The target is EspC, an excreted virulence factor of the type VII (ESX) secretion family, from Micromonosporaceae. The sequence used here may be a single domain of the protein.

Target sequence: MPGDNEEIRVVLSAFEAEARKWTDLADLMLALRNKSSALGLNPTAFFCGNPGTALALSGAYDGIFDLVNTLLTDAEAEFDQIAGALLIARDLYDGTDRTSASSFVKIYGE

The site is a long, mostly hydrophobic helical surface, with loops and charged residues around its edges. The binder is a 64-residue miniprotein of two helices joined by a loop.

Starting binder: SRRRRRRYIRRLRRKLRGVIAVIDILLMILDHDDDISDEEREEFARAFERMKDLAEEIIEALDQ

Predicted starting complex, target first:
Amino acid sequence: MPGDNEEIRVVLSAFEAEARKWTDLADLMLALRNKSSALGLNPTAFFCGNPGTALALSGAYDGIFDLVNTLLTDAEAEFDQIAGALLIARDLYDGTDRTSASSFVKIYGE
Amino acid sequence: SRRRRRRYIRRLRRKLRGVIAVIDILLMILDHDDDISDEEREEFARAFERMKDLAEEIIEALDQ
């Protein structure tokens, strides 16, 4: 019946669309991480004589810089893994248990 | 699992909002500090503002 085939096609397309969403987020995290590489402190502006406060501020900035870069790197990897898992689920749905996969896509896609 | 992934994004958002809050404190400290040169103050302010803007951009991306 066309309705059954159309429902299967809709479910397969939903897996692909959701995986594409996560891949796009991963690509955006990568782009933002690359942007962040230009945000390091300019060392030529700092440290003549007794720079106690400047040293503390530089350390705080470097800690934040390192944290943000780590968060972006981890997010890119996590989002790519989510996309990969969705494509594996799509392949399983196409080959085995369409009822369970259909419920999964409905829940996950919301 | 799906709930773990939603929880990850919420946690990431929270960390980035924490980054913004710390930067706002550092900008306030910077404005009241007399121990650094005007050149250093300007460079720190630029760096903190740019990092804050990046953190906000990341949060906006995650809200998609």

All structures and outcomes here are a structural model's predictions, plausible but untested by experiment. Each round changes the binder and compares it with the reference, the best design so far, which at first is the starting binder.

## Round 1

What happens when R3S is paired with M51Y?

Result: The design scores below the reference. Binder position 3 has no steady contact either way. On helix 2, M51 lies against target L39, Y61, F65 and V68. Tyrosine keeps these, adds target I64 and hydrogen-bonds to target S36, but binder E43 and F44 lose contacts with the target loop around N42. The rigid ring may displace this part of the helix.

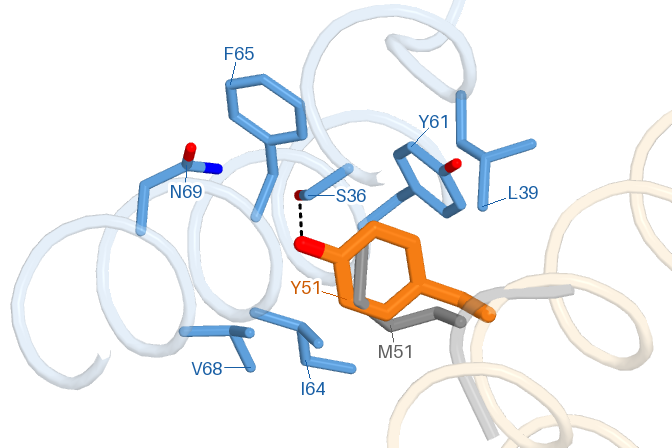
M51Y, with the old side chain in gray, the new one in orange, and target residues including S36, L39 and Y61 in blue. Here and below, any dashes link polar atoms that lie close in one sampled model; some don't hold up in repeat predictions, and the text doesn't count them.

## Round 2

How do E43M and R50Q fare on helix 2?

Result: They score level with the reference. Binder E43 and R50 give up hydrogen bonds to the backbone of target N42 and A38. Methionine rests on target L41 and A45, and glutamine still meets target L39, so packing may compensate.

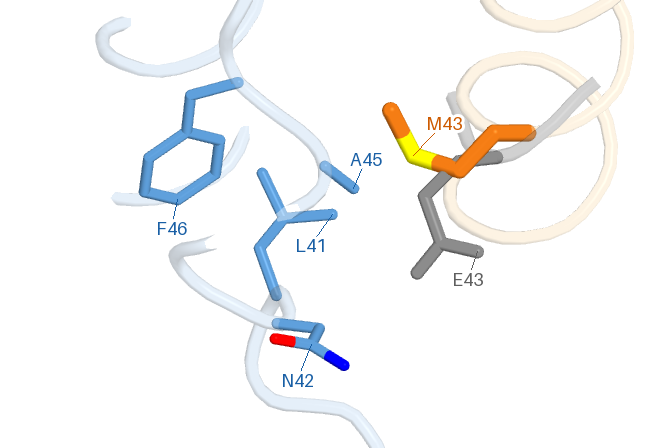
E43M beside target L41, N42, A45 and F46.

## Round 3

What do R5G and L12M do on helix 1?

Result: This pair scores above the reference and replaces it. Binder L12 touches target L71, while the longer, flexible methionine also reaches L72 and A75. Binder L16 joins in against target L71. Glycine gives up R5's packing on target I82, only grazing it and W22. Fuller hydrophobic packing could explain the gain, but neither change is tested alone.

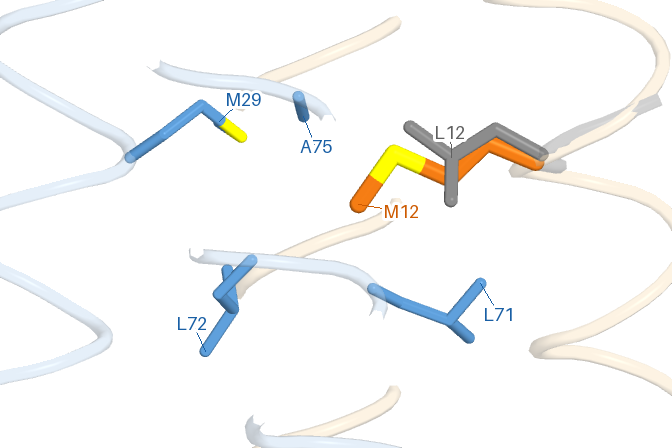
L12M with target M29, L71, L72 and A75.

## Round 4

Does combining M12L with I36L make a difference?

Result: The score is about the same. Leucine at 12 retreats from target L72 and A75, and in the binder's loop, L36 covers target T53 and A54 as isoleucine does. This casts doubt on methionine as the source of round 3's gain.

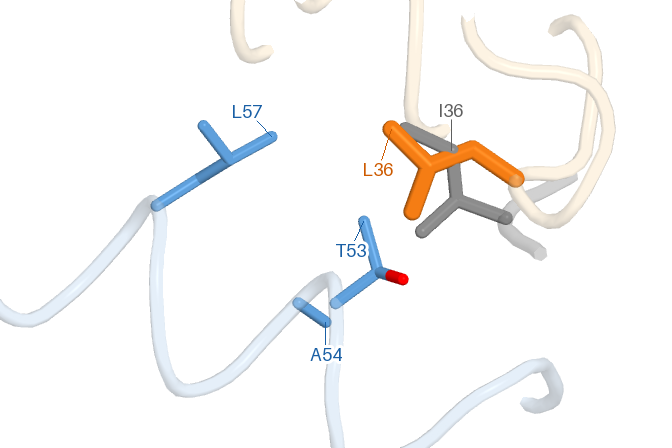
I36L near target T53, A54 and L57.

## Round 5

Where do S1D and E40D leave the design?

Result: They put it below the reference. At the binder's N-terminus, serine rests on target Y108, whereas aspartate only brushes target I82. On helix 2, the shorter D40 still meets target F46. The lost terminal contact is a possible cause.

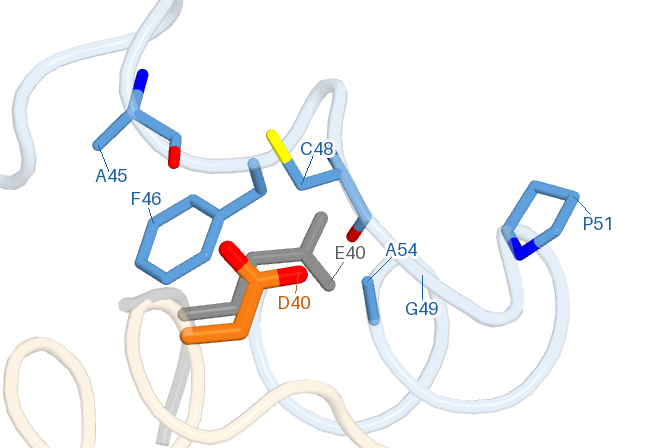
E40D with target A45, F46 and C48.

## Round 6

What follows from R3M and F44M?

Result: The design ties with the reference, roughly. Binder position 3 again makes no steady contact. The F44 ring on helix 2 spans target L41, F46, A54, L57 and S58, and methionine retains only F46 and L57. Binder L30 now touches target L57, perhaps offsetting the loss.

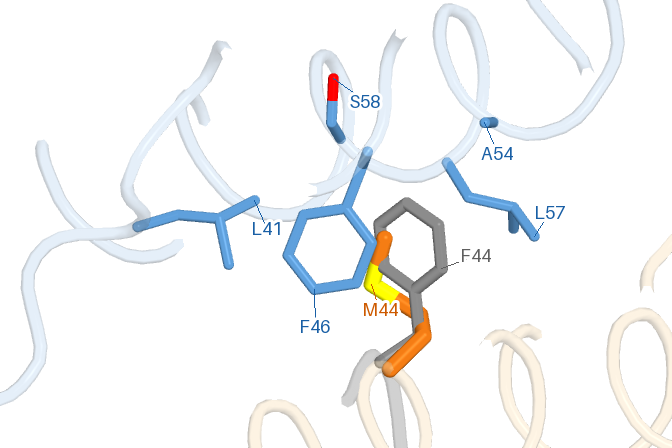
F44M among target L41, F46, A54, L57 and S58.

## Round 7

How does helix 2 respond to F48M and I58V?

Result: The score barely moves. Methionine takes over binder F48's contact with target Y61. Valine keeps I58's contacts with target L32 and L72 and adds M29. Both remain hydrophobic, which probably suits these nonpolar patches.

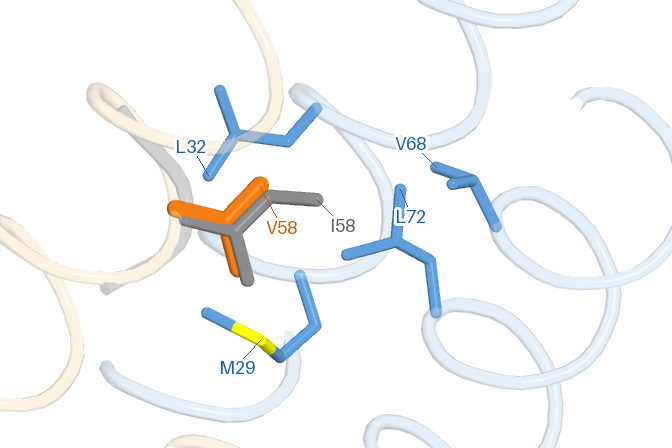
I58V with target M29, L32, V68 and L72.

## Round 8

What is the effect of D35W with I58W?

Result: The design scores far below the reference. In the binder's loop, W35 trades aspartate's hydrogen bond to target T53 for packing on N50. W58 adds target M29 and L71, but binder M12 loses target L72 and A75, and binder L16 loses target L71. The bulky ring at 58 may crowd out helix 1, though the loop change could also contribute.

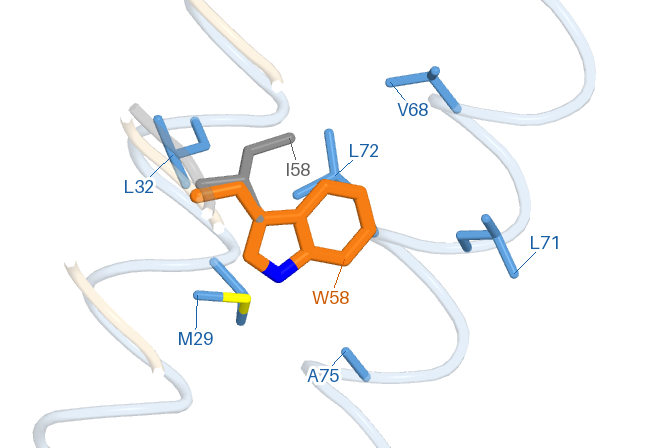
I58W among target M29, L32, L71 and L72.

## Round 9

How does R6Q do alongside M12L?

Result: Together they score on a par with the reference. Binder position 6 only skims target W22 as either residue. Leucine at 12 again keeps just target L71, with no evident cost.

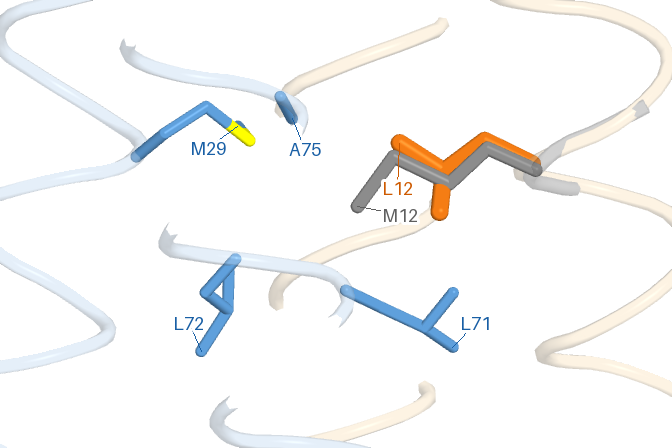
M12L beside target L71, L72 and A75.

## Round 10

What comes of R2H and K15Y on helix 1?

Result: There is little change in score. Histidine hydrogen-bonds to target E18, which arginine only grazes. Tyrosine lies on target L71, as lysine does, so a ring seems to offer little over lysine's hydrocarbon stem.

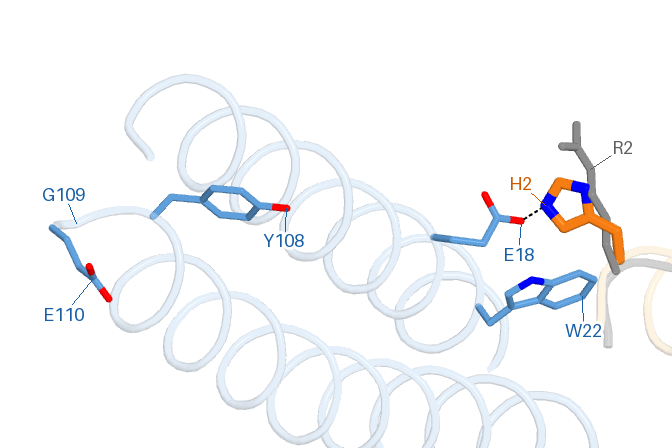
R2H near target E18, W22 and Y108.

## Round 11

Do D33T and A61L shift the score?

Result: It stays near that of the reference. In the binder's loop, threonine still touches target T53 but lacks aspartate's hydrogen bond. Near the end of helix 2, leucine meets target L32 where alanine meets L28, exchanging one hydrophobic partner for another.

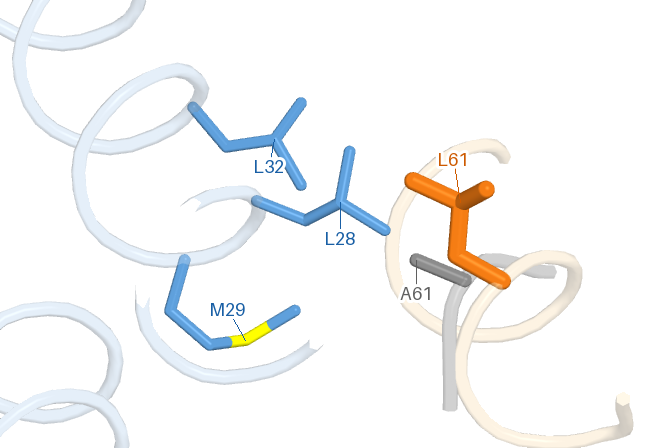
A61L with target L28, M29 and L32.

## Round 12

What happens with I23T and L26I on helix 1?

Result: The design scores level with the reference. Binder position 23 loosens its contact with target I64, and position 26 with target A60. Binder L30 and F48 pick up target L57 and A60 respectively, which may make up the difference.

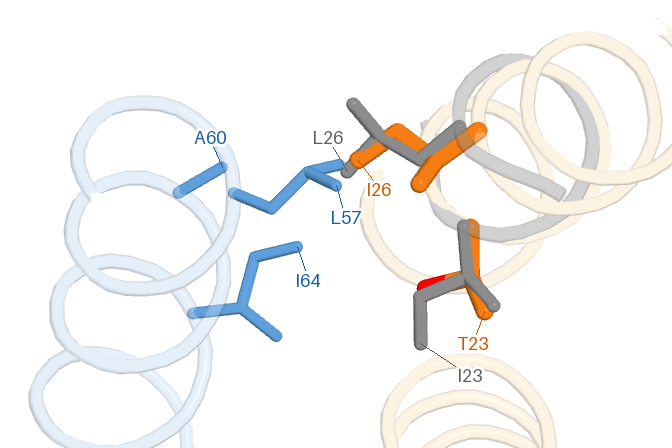
L26I and I23T opposite target L57, A60 and I64.

## Round 13

How does R6Q fare when paired with L26N?

Result: The design scores above the reference, and both changes carry forward. Binder position 6 still only skims target W22. Asparagine at 26 lies against target L57 instead of A60, while binder V19 gains target L67 and binder V22 gains target I64. Helix 1 may settle more closely. Since R6Q brought no gain in round 9, L26N is the likelier contributor, but it is not isolated.

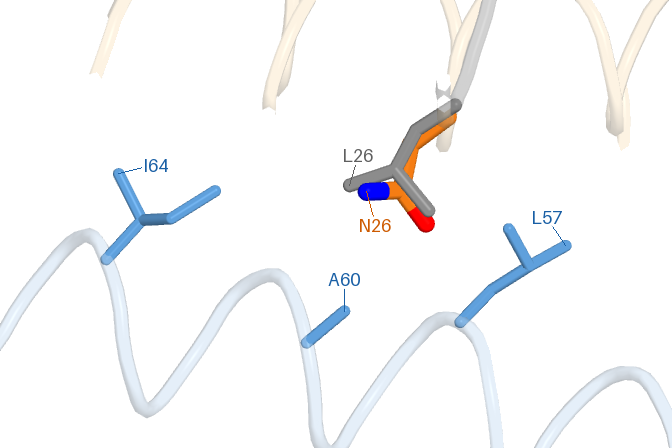
L26N with target L57, A60 and I64.

## Round 14

What do I23V and I58V do together?

Result: They leave the score about where it is. The smaller V23 scarcely reaches target I64, but binder V19 now contacts it. Valine at 58 again fits among target M29, L32 and L72, suggesting that slight trimming is tolerated.

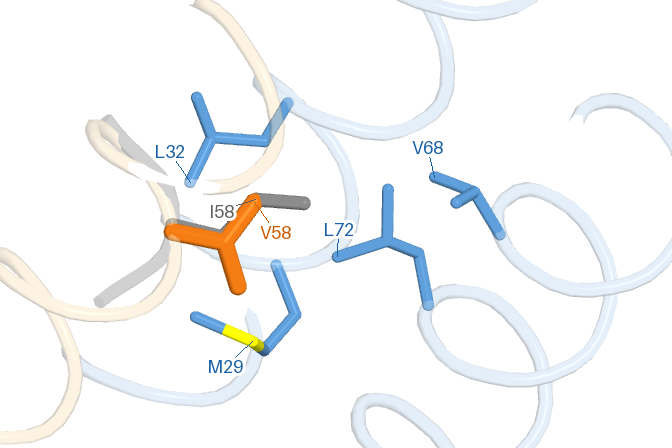
I58V beside target M29, L32 and L72.

## Round 15

Where does I23L with N26A land?

Result: It scores close to the reference. Leucine preserves the contact with target I64. Alanine hardly reaches target L57, which binder F48 now meets. Asparagine itself therefore seems dispensable, and the contacts do not fully explain round 13's gain.

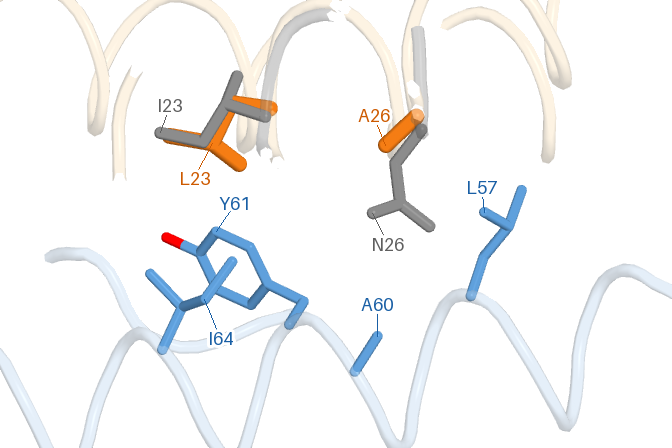
I23L and N26A near target L57, A60 and I64.

## Round 16

What is the outcome of E43I and Q64M?

Result: The score is essentially unchanged. Isoleucine cannot make binder E43's hydrogen bond to the backbone of target N42, and rests on target F46 instead. At the binder's C-terminus, methionine loses glutamine's faint contact with target L25 and L28.

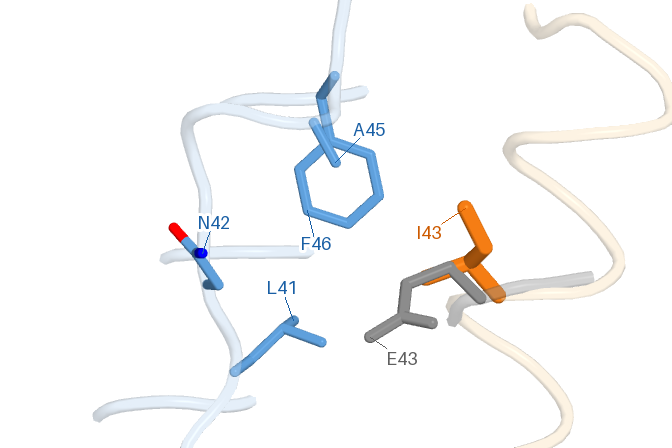
E43I with target L41, N42, A45 and F46.

## Round 17

How do E39A and E40D compare with the reference?

Result: They score about even with it. Early in helix 2, position 39 has no steady contact as either residue, and position 40 moves from target C48 to F46. Tolerance of E40D here points toward S1D as the trouble in round 5, although the reference has since changed.

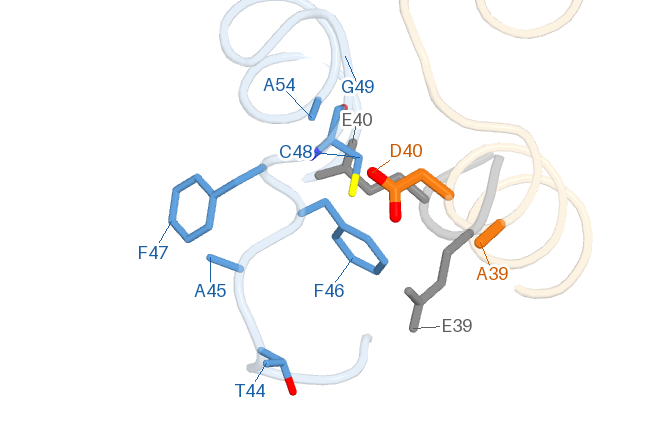
E40D and E39A beside target A45, F46 and C48.

## Round 18

What does E43M do in combination with R50E?

Result: The pair scores level with the reference. Methionine again replaces a hydrogen bond with packing, here on target L41 and F46. Binder position 50 stays on target L39 despite the charge reversal, so its stem probably matters more than its charge.

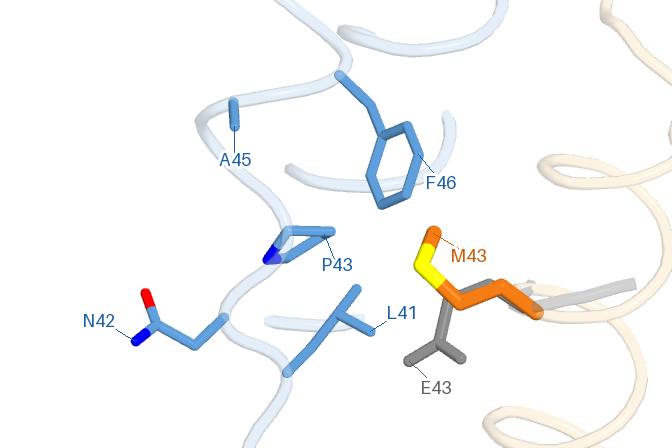
E43M among target L41, N42, A45 and F46.

## Round 19

What happens when R2E joins M12L?

Result: Little separates this design from the reference in score. Glutamate removes binder R2's salt bridge with target E18, and leucine at 12 loses target L72 and A75. The contacts do not explain why these losses cost so little.

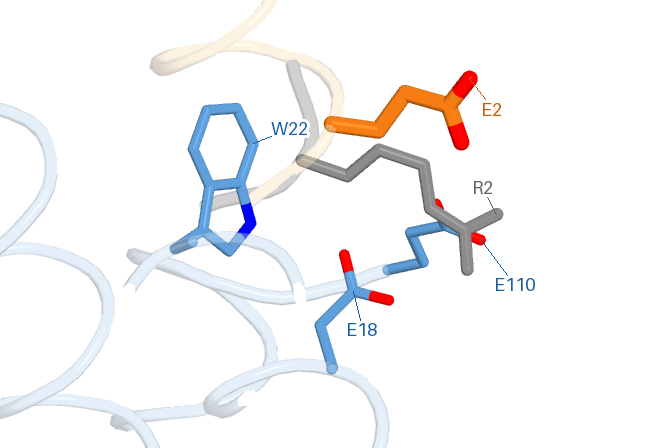
R2E near target E18, W22 and E110.

## The best design

The reference from round 13 is the best overall, carrying R5G, R6Q, L12M and L26N. It scores far above the starting binder, and its interface is predicted with confidence.

Final binder: SRRRGQRYIRRMRRKLRGVIAVIDINLMILDHDDDISDEEREEFARAFERMKDLAEEIIEALDQ

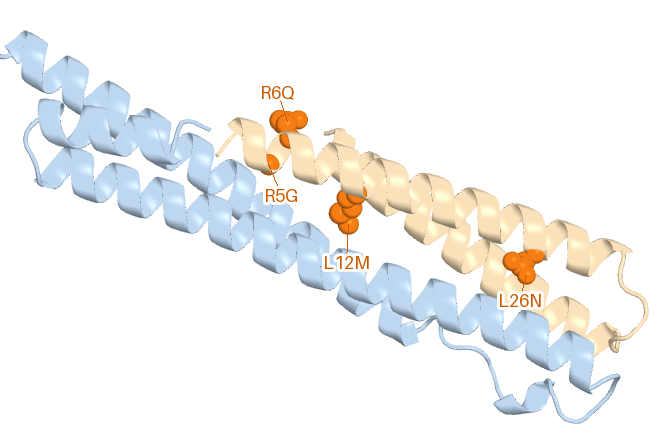
The whole final complex, with the target in pale blue, the binder in pale orange and side chains that differ from the start as orange spheres.

## What this target wants

The predictions favor a continuous hydrophobic face across both binder helices. On helix 1, Y8 and I9 cover target F79 and its surroundings, while M12, L16, V19, V22 and I23 follow the target from A75 to I64. Methionine or leucine serves at 12. Position 26 accepts several side chains, with asparagine in the best design.

On helix 2, binder F44 and F48 meet the region around target F46, L57 and Y61, and methionine is tolerated at either. Binder M51, L54, I58 and L62 continue along target L39, V68, L32, L72 and M29. The predictions favor flexible methionine at 51 and isoleucine or valine at 58.

At the edges, binder R4 and E57 form salt bridges with target E78 and K35, though neither is varied. The polar contacts of binder positions 2, 33, 43 and 50 appear replaceable.

The changes to be wary of are large rings at binder positions 51 and 58, tryptophan at 35 and aspartate at 1, each seen only in a pair that scores below its reference. Above all, the predictions favor side chains that fit without costing their neighbors contact with the target.